# A minibinder against an ABC transporter domain

The starting design was a helical minibinder of 91 residues, set against the loops and helices of an ABC transporter domain-containing protein from the Terrabacteria group. All structures and binding effects described here were predicted by a model, not observed in experiments.

Target sequence: MSIEVKHVTKHIRGVTILDDVSLSVSNGAIAAIAGPNGSGKTMLMRLIAGLITPDKGSVVVDGATIGIDRAFPESMGILIESPQFLSAYTGRMNLCLLASIRDKVGGEAIDKVLEEVGLRKDDKRPFRKYSLGMKQRLGLAAAVLESPSVLLLDEPSNALDRDGVRMLRRLILKERERGAAVLWACHDRELMESLSDEVYYLAEGHIDGHEIFAGRGLS

Starting binder: MKEVKKKAKKYVEKYVEDPEDKKKALDNIDTVIDVKGITSFEEFLKLVEKLYKKIKKKLGKKAVKKEKLLGIAAVLIPQLKNFALASFLLN

Backbone model:
Amino acid sequence: MSIEVKHVTKHIRGVTILDDVSLSVSNGAIAAIAGPNGSGKTMLMRLIAGLITPDKGSVVVDGATIGIDRAFPESMGILIESPQFLSAYTGRMNLCLLASIRDKVGGEAIDKVLEEVGLRKDDKRPFRKYSLGMKQRLGLAAAVLESPSVLLLDEPSNALDRDGVRMLRRLILKERERGAAVLWACHDRELMESLSDEVYYLAEGHIDGHEIFAGRGLS
Amino acid sequence: MKEVKKKAKKYVEKYVEDPEDKKKALDNIDTVIDVKGITSFEEFLKLVEKLYKKIKKKLGKKAVKKEKLLGIAAVLIPQLKNFALASFLLN
Repeated sequence: MSIEVKHVTKHIRGVTILDDVSLSVSNGAIAAIAGPNGSGKTMLMRLIAGLITPDKGSVVVDGATIGIDRAFPESMGILIESPQFLSAYTGRMNLCLLASIRDKVGGEAIDKVLEEVGLRKDDKRPFRKYSLGMKQRLGLAAAVLESPSVLLLDEPSNALDRDGVRMLRRLILKERERGAAVLWACHDRELMESLSDEVYYLAEGHIDGHEIFAGRGLS
Repeated sequence: MKEVKKKAKKYVEKYVEDPEDKKKALDNIDTVIDVKGITSFEEFLKLVEKLYKKIKKKLGKKAVKKEKLLGIAAVLIPQLKNFALASFLLN
């Protein structure tokens, strides 16, 4: 089990944001979190990523308890909220900087992921001149760049046109095929249900439903 | 805690050239210091130095000034939503 959220409760300034939340995502599975804005979806993803800690319960990623065995998961890609990059640098240079942190991938992988998300590797424009759709595509590129074991995507279809949504489908399916555990939030119900193996319904900090879809058909 | 935050902000003001990146860094640095439990300015500088060395190795060829690289390092520290940075700086 790649992601296990076990009876997690989180309070922020005395307000309960998540209350006894449990879910799990297997390797090579796509799970969605569905629910309205303010239901706790982004907060739950932050907990799994190790960006905040639970007040009760635990989060286990790839066998490690987050906040006890490790501060952050060992192998994770995330796109939560608006992507952040250096405003004065090109998309390619931003990915080069990120790749240099752990030295696991080089220019060939960077160029490949740019192509996969539909961005030109030779685009001379700085990030601040990117359209919202281009910014989202660069965020997706960064999230998958190092072939993560776990992928967390919060509303990744935002700002994407129809071609962008087709790209996003291919990207998510490729990551699942590679064996990643994918947890995502998507307000587009048709897209969410067509891609996801299962859906957890989150309302006011509680899981109030869980739906499992039949195995993926060929597409 | 207040002293660390004040000194870190002065560092950002000094080394970050791009106004948009400077504003983002200033807006987020307090949260990063709190979340990571950075208790002294020396700890903050160690993170800057650690990241600077990685950036210099990749970008610091001929014409890039050290001060510019320190500014880039200072902007990247508040970007914890980028997992590579969070993992590198905190694990």

Binder helix 4 ran along target Q84, L86 and Y89, while helix 3 lay against target L97, S100 and I101. Helix 5 touched target F72, L98 and I101, and an acidic patch at the start of helix 2 faced target S87 and R128.

Each candidate was made from the template, meaning the best design up to that point. Residues belong to the binder unless marked as the target's.

## The rim of the interface

Candidate 1 was L59D + N82Q. L59 had rested on target L97, and N82 on target L98. It came out far behind in the prediction, with no reliable placement on the target. A charge beside a leucine may have been costly, but the two edits were not separated.

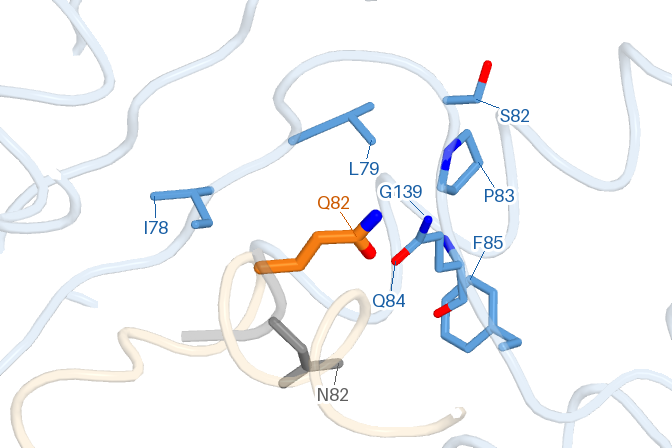
N82Q laid onto the template's pose near target S82, Q84 and F85, with the old side chain gray, the new one orange and target residues blue. The close-ups each come from a single predicted structure, whose polar contacts are dashed; a bond that most other predictions lack is treated as absent in the text.

Candidate 2 combined D18N + E20R + S87T + F88N. D18 had formed a salt bridge with target R128, E20 had touched target S87, binder S87 had grazed target P73 and R102, and F88 had leaned on target I101. The modelled interaction got much weaker, and the pose was uncertain. Removing two acids near an arginine plausibly hurt, as could losing an aromatic contact.

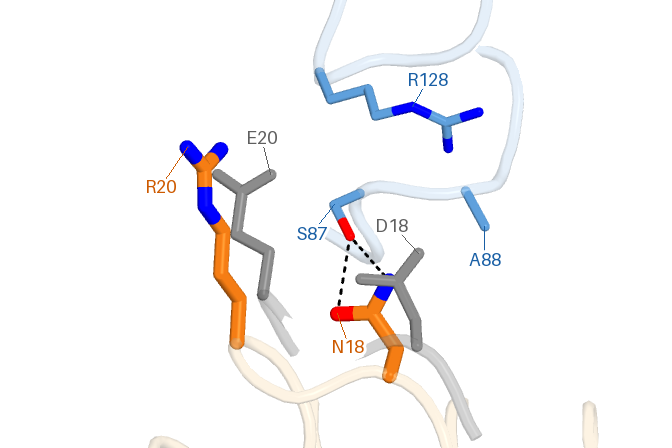
E20R and D18N beside target S87, A88 and R128.

## Helices 4 and 5 and their neighbours

Candidate 3 was L85I + L90E. L85 had contacted target L98 and I101, and L90 target F72. It came out ahead in the prediction and became the template. I85 kept target I101, while E90 lay against target R70 and A71, hydrogen bonding to the latter's backbone. A polar residue may have suited this edge, though either edit could have supplied the gain.

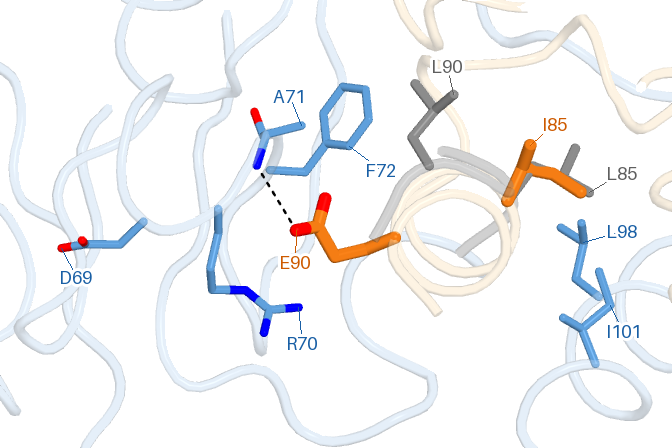
L90E and L85I with target R70, A71, F72, L98 and I101.

Candidate 4 carried E20Y + D21L + L51V + Q79F. Both acids had hydrogen bonded to target S87, and E20 had also paired with target R128. Binder L51 had touched target I101, and Q79 target Q84. By the model, this design was far less likely to bind. No dependable pose emerged, perhaps because the replacements could not reproduce the acids' polar bonds.

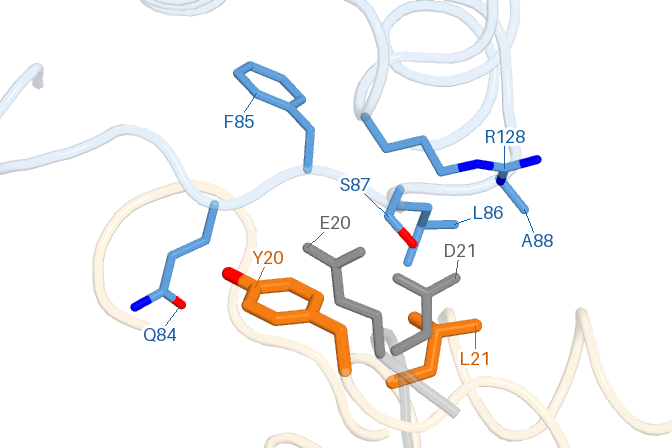
D21L and E20Y near target L86, S87 and R128.

Candidate 5 was E67D + Q79Y + K81N + E90L. E67 had lacked a steady partner, Q79 and K81 had touched target Q84, K81 had paired with target E81, and E90 had bonded to target A71. It fell far behind in the prediction. Y79 and N81 made only glancing contacts, and D67 and L90 no lasting ones, suggesting that polar interactions had been lost without compensation.

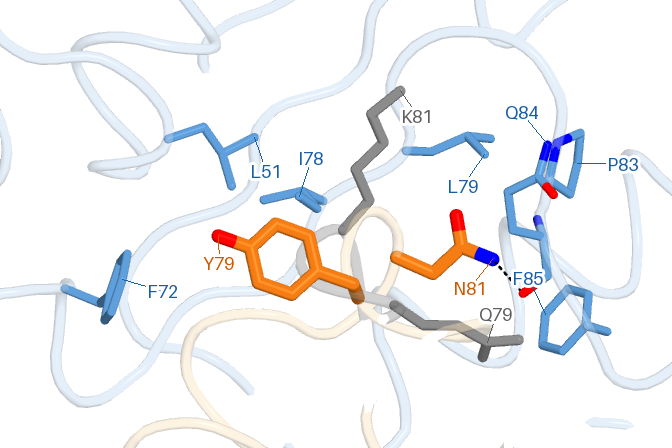
K81N and Q79Y with target F72, I78 and Q84.

Candidate 6, I85V + A86I, changed residues that had sat on target I101 and F72, respectively. The modelled interaction got weaker. Both partners were kept, but Q79 lost target Q84 and L80 lost target L51. Redistributing bulk on helix 5 may have disturbed the seating of helix 4.

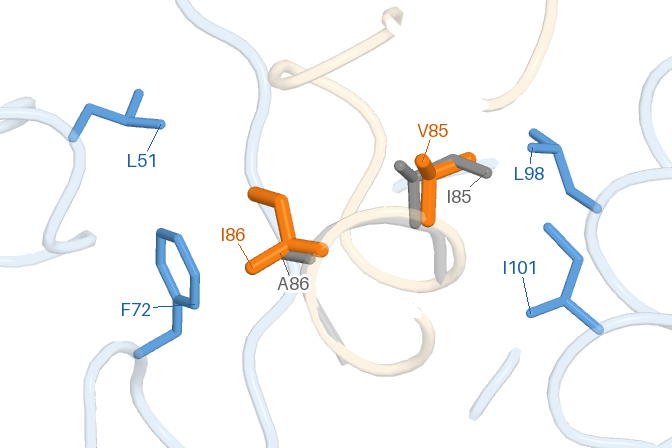
I85V and A86I among target L51, F72, L98 and I101.

Candidate 7 joined L51N + L76V + Q79P + A84V. Binder L51 had met target I101, L76 target L86, Q79 target Q84, and A84 target L98 and I101. The prediction put it far behind. The pose shifted, and all four new residues only brushed the target. Proline lacks the backbone NH that a helix uses and may have distorted helix 4, although its effect was not isolated.

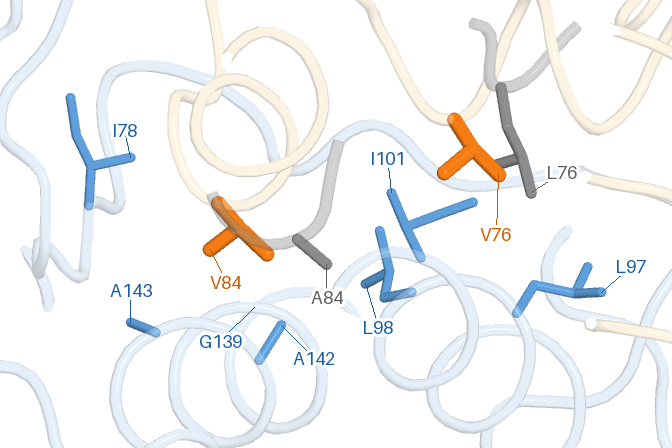
A84V and L76V near target I78, L97, L98 and I101, with the old binder laid onto the new pose.

## Around the target's Q84–L86 loop

Candidate 8 was K24Y + F83H. K24 had hydrogen bonded to target S87 and the backbone of target F85, while F83 had contacted target E74, S75, M76 and R102. The model made this design more likely to bind, and both edits were carried forward. Y24 rested on target Q84, and H83 on target F85 and L98. The two rings may have fitted this loop better, with the credit belonging to the pair.

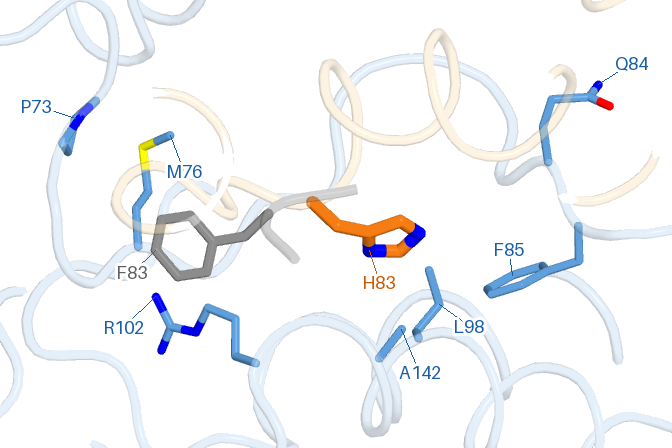
F83H among target M76, Q84, F85, L98 and R102.

Candidate 9 was I55V + Q79L. I55 had pressed on target L97, whereas Q79 now only skimmed target Q84, F85, L86 and L98. The modelled interaction got stronger, giving a new template. V55 drew back from target L97, but L79 settled against target Q84, F85 and L86. Leucine favors helices and probably filled this largely nonpolar site better than glutamine, though V55 may also have contributed.

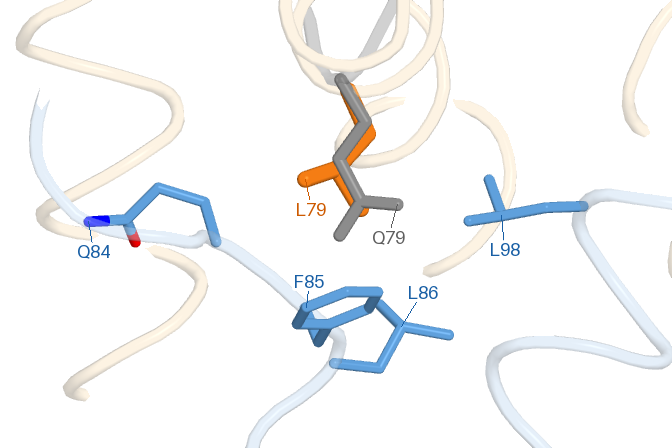
Q79L facing target Q84, F85, L86 and L98.

Candidate 10 combined V35I + K58S + H83D + A84V. V35 had touched target F72, K58 target L97 and S100, and A84 target M76 and I78. H83 had contacted target F85 and L98 and hydrogen bonded to the backbone of target Q84. It came out far behind in the prediction. In a shifted pose, I35 and D83 had no steady partners, S58 made only faint contacts, and V84 kept target I78. Aspartate was plausibly a poor match for these hydrophobic surroundings.

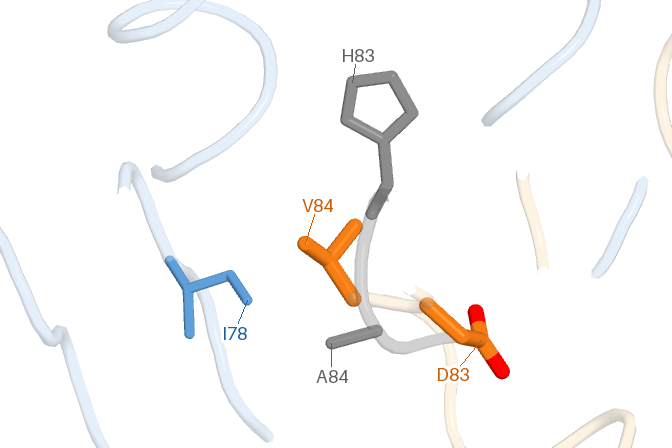
H83D and A84V near target I78, with the old binder laid onto the new pose.

Candidate 11, Y24K + H83F, restored two starting residues. Y24 had lain on target Q84, and H83 had bonded to that residue's backbone. By the model, binding became less likely. K24 regained its hydrogen bonds, and F83 touched target Q84, F85 and L98 without the backbone bond. This suggested that histidine's ability to combine ring packing with hydrogen bonding mattered, although the two positions again changed together.

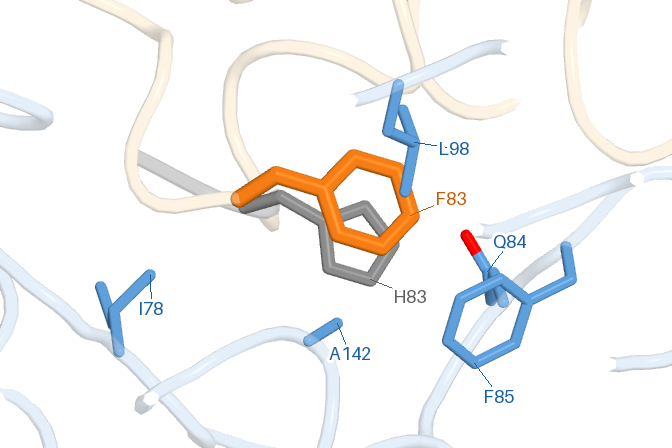
H83F beside target Q84, F85 and L98.

Candidate 12 was L76N + K81R + H83Y + A84K. L76 had contacted target L97, K81 target L51 and F72, H83 target Q84, F85 and L98, and A84 target M76 and I78. The modelled interaction got much weaker, leaving no trustworthy pose. Crowding at positions 83 and 84 was one possible cause, and the loss of a hydrophobic side chain at 76 another.

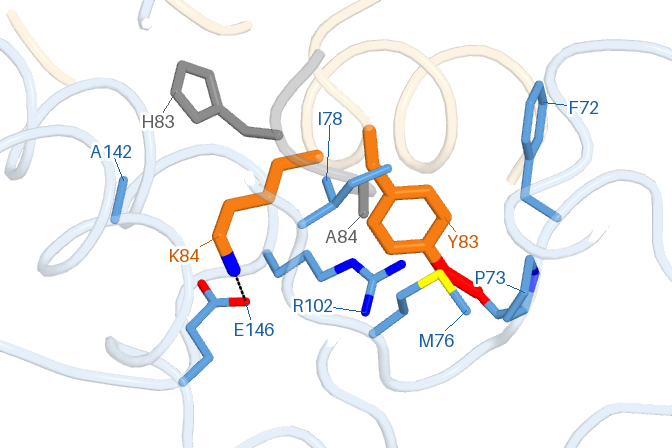
H83Y and A84K among target M76, I78, R102 and E146.

## The target's L97–R102 helix and the charged flanks

Candidate 13 carried E20D + K36L + N82Q + I85Y. E20 had engaged target S87 and R128, and K36 had lacked a stable contact. N82 had touched target Q84, and I85 target L98, I101 and R102. It came out ahead in the prediction and became the template.

Y85 kept those neighbours and added a hydrogen bond to target E146. L36 reached target F72, Q82 bonded to the backbone of target S82, and D20 retained the salt bridge. Tyrosine seemed suited to a hydrophobic site ending in an acid, but any of these edits could have helped. That N82Q was tolerated here also pointed toward L59D as the problem in candidate 1.

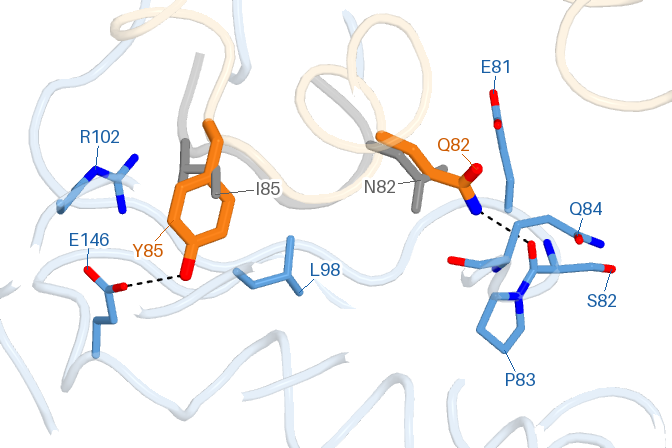
I85Y and N82Q with target S82, Q84, L98, R102 and E146.

Candidate 14 was D20N + K54L + V75Y + K81R. D20 had paired with target R128, and K54 with target D103 while also bonding to the backbone of target S100. V75 had touched target L86, and K81 target L51. The model rated it less likely to bind. L54 lay on target L97, S100 and I101, and Y75 and R81 gained hydrogen bonds to the target's backbone. Both salt bridges were gone, however, which may have outweighed those additions.

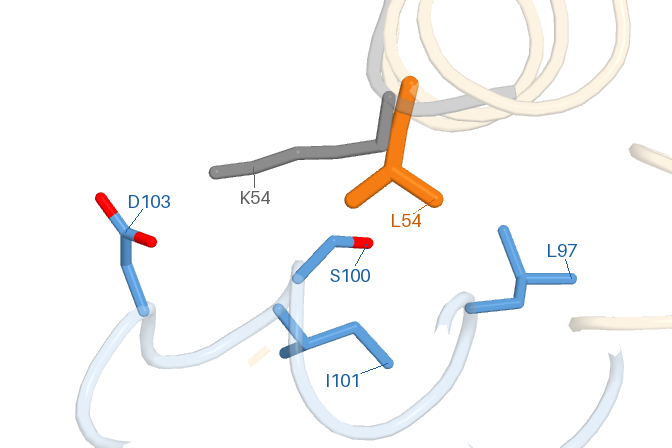
K54L beside target L97, S100, I101 and D103.

Candidate 15 was K62L + K81V. K62 had made no regular contact, and K81 had rested on target L51. It came out about level in the prediction, so the template stayed. L62 found no partner and V81 only grazed target L51, suggesting that neither lysine contributed much in this template.

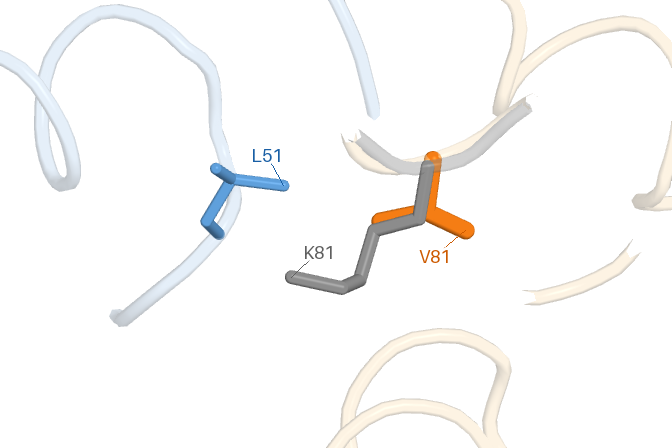
K81V next to target L51.

Candidate 16 joined D21I + V35A + K58R + Y85V. D21 had hydrogen bonded to target S87, V35 had touched target L51 and F72, and K58 target L97 and S100. Y85 had spanned target L98, I101, R102 and E146. The modelled interaction got far weaker. I21 made only light contacts, while A35 kept just target F72, R58 target L97, and V85 target R102. D20 also lost its salt bridge. Loosening both the acidic patch and position 85 probably explained much of the drop.

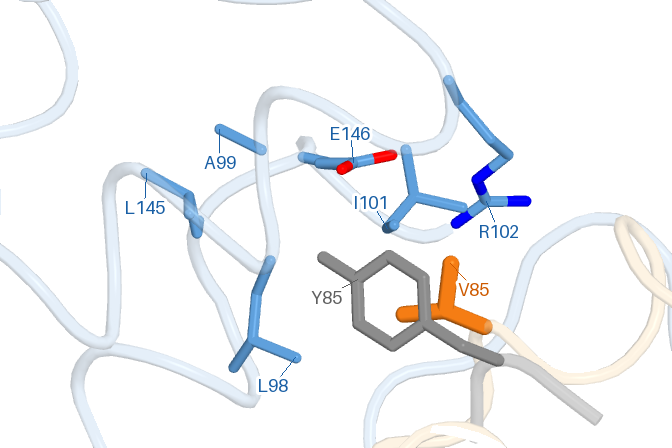
Y85V among target L98, I101, R102 and E146.

## The interface as a whole

The best design was candidate 13, which came out far ahead of the start in the prediction and had a confidently modelled interface. It differed from the start by E20D + K24Y + K36L + I55V + Q79L + N82Q + F83H + L85Y + L90E.

Final binder: MKEVKKKAKKYVEKYVEDPDDKKYALDNIDTVIDVLGITSFEEFLKLVEKLYKKVKKKLGKKAVKKEKLLGIAAVLIPLLKQHAYASFLEN

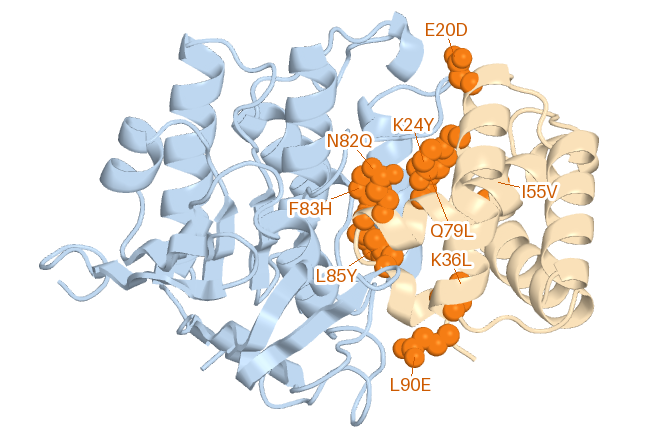
The final complex, with the target pale blue, the binder pale orange and side chains that differ from the start as orange spheres.

The predictions favored a hydrophobic centre supported by well-placed polar groups, although every preference was inferred from grouped edits. Against the target's Q84–L86 loop, they favored leucine at 79, histidine at 83 together with tyrosine at 24, and an amide at 82. At 85 they favored tyrosine, which covered target L98 and I101 and reached target E146. A small alanine fitted at 84, while nonpolar residues at 35 and 36 met target F72, and leucines at 59 and 76 met target Y89 and L97. At the edges, the favored design placed acids at 18, 20 and 21 toward target R128 and S87, and lysine at 54 toward target D103. Positions 62 and 81 appeared more forgiving in that design.

The edits to avoid were those that accompanied weaker predicted binding: stripping the acidic patch, putting aspartate at 59 or 83, enlarging 84, shrinking 85 to valine, and placing proline or an aromatic ring at 79.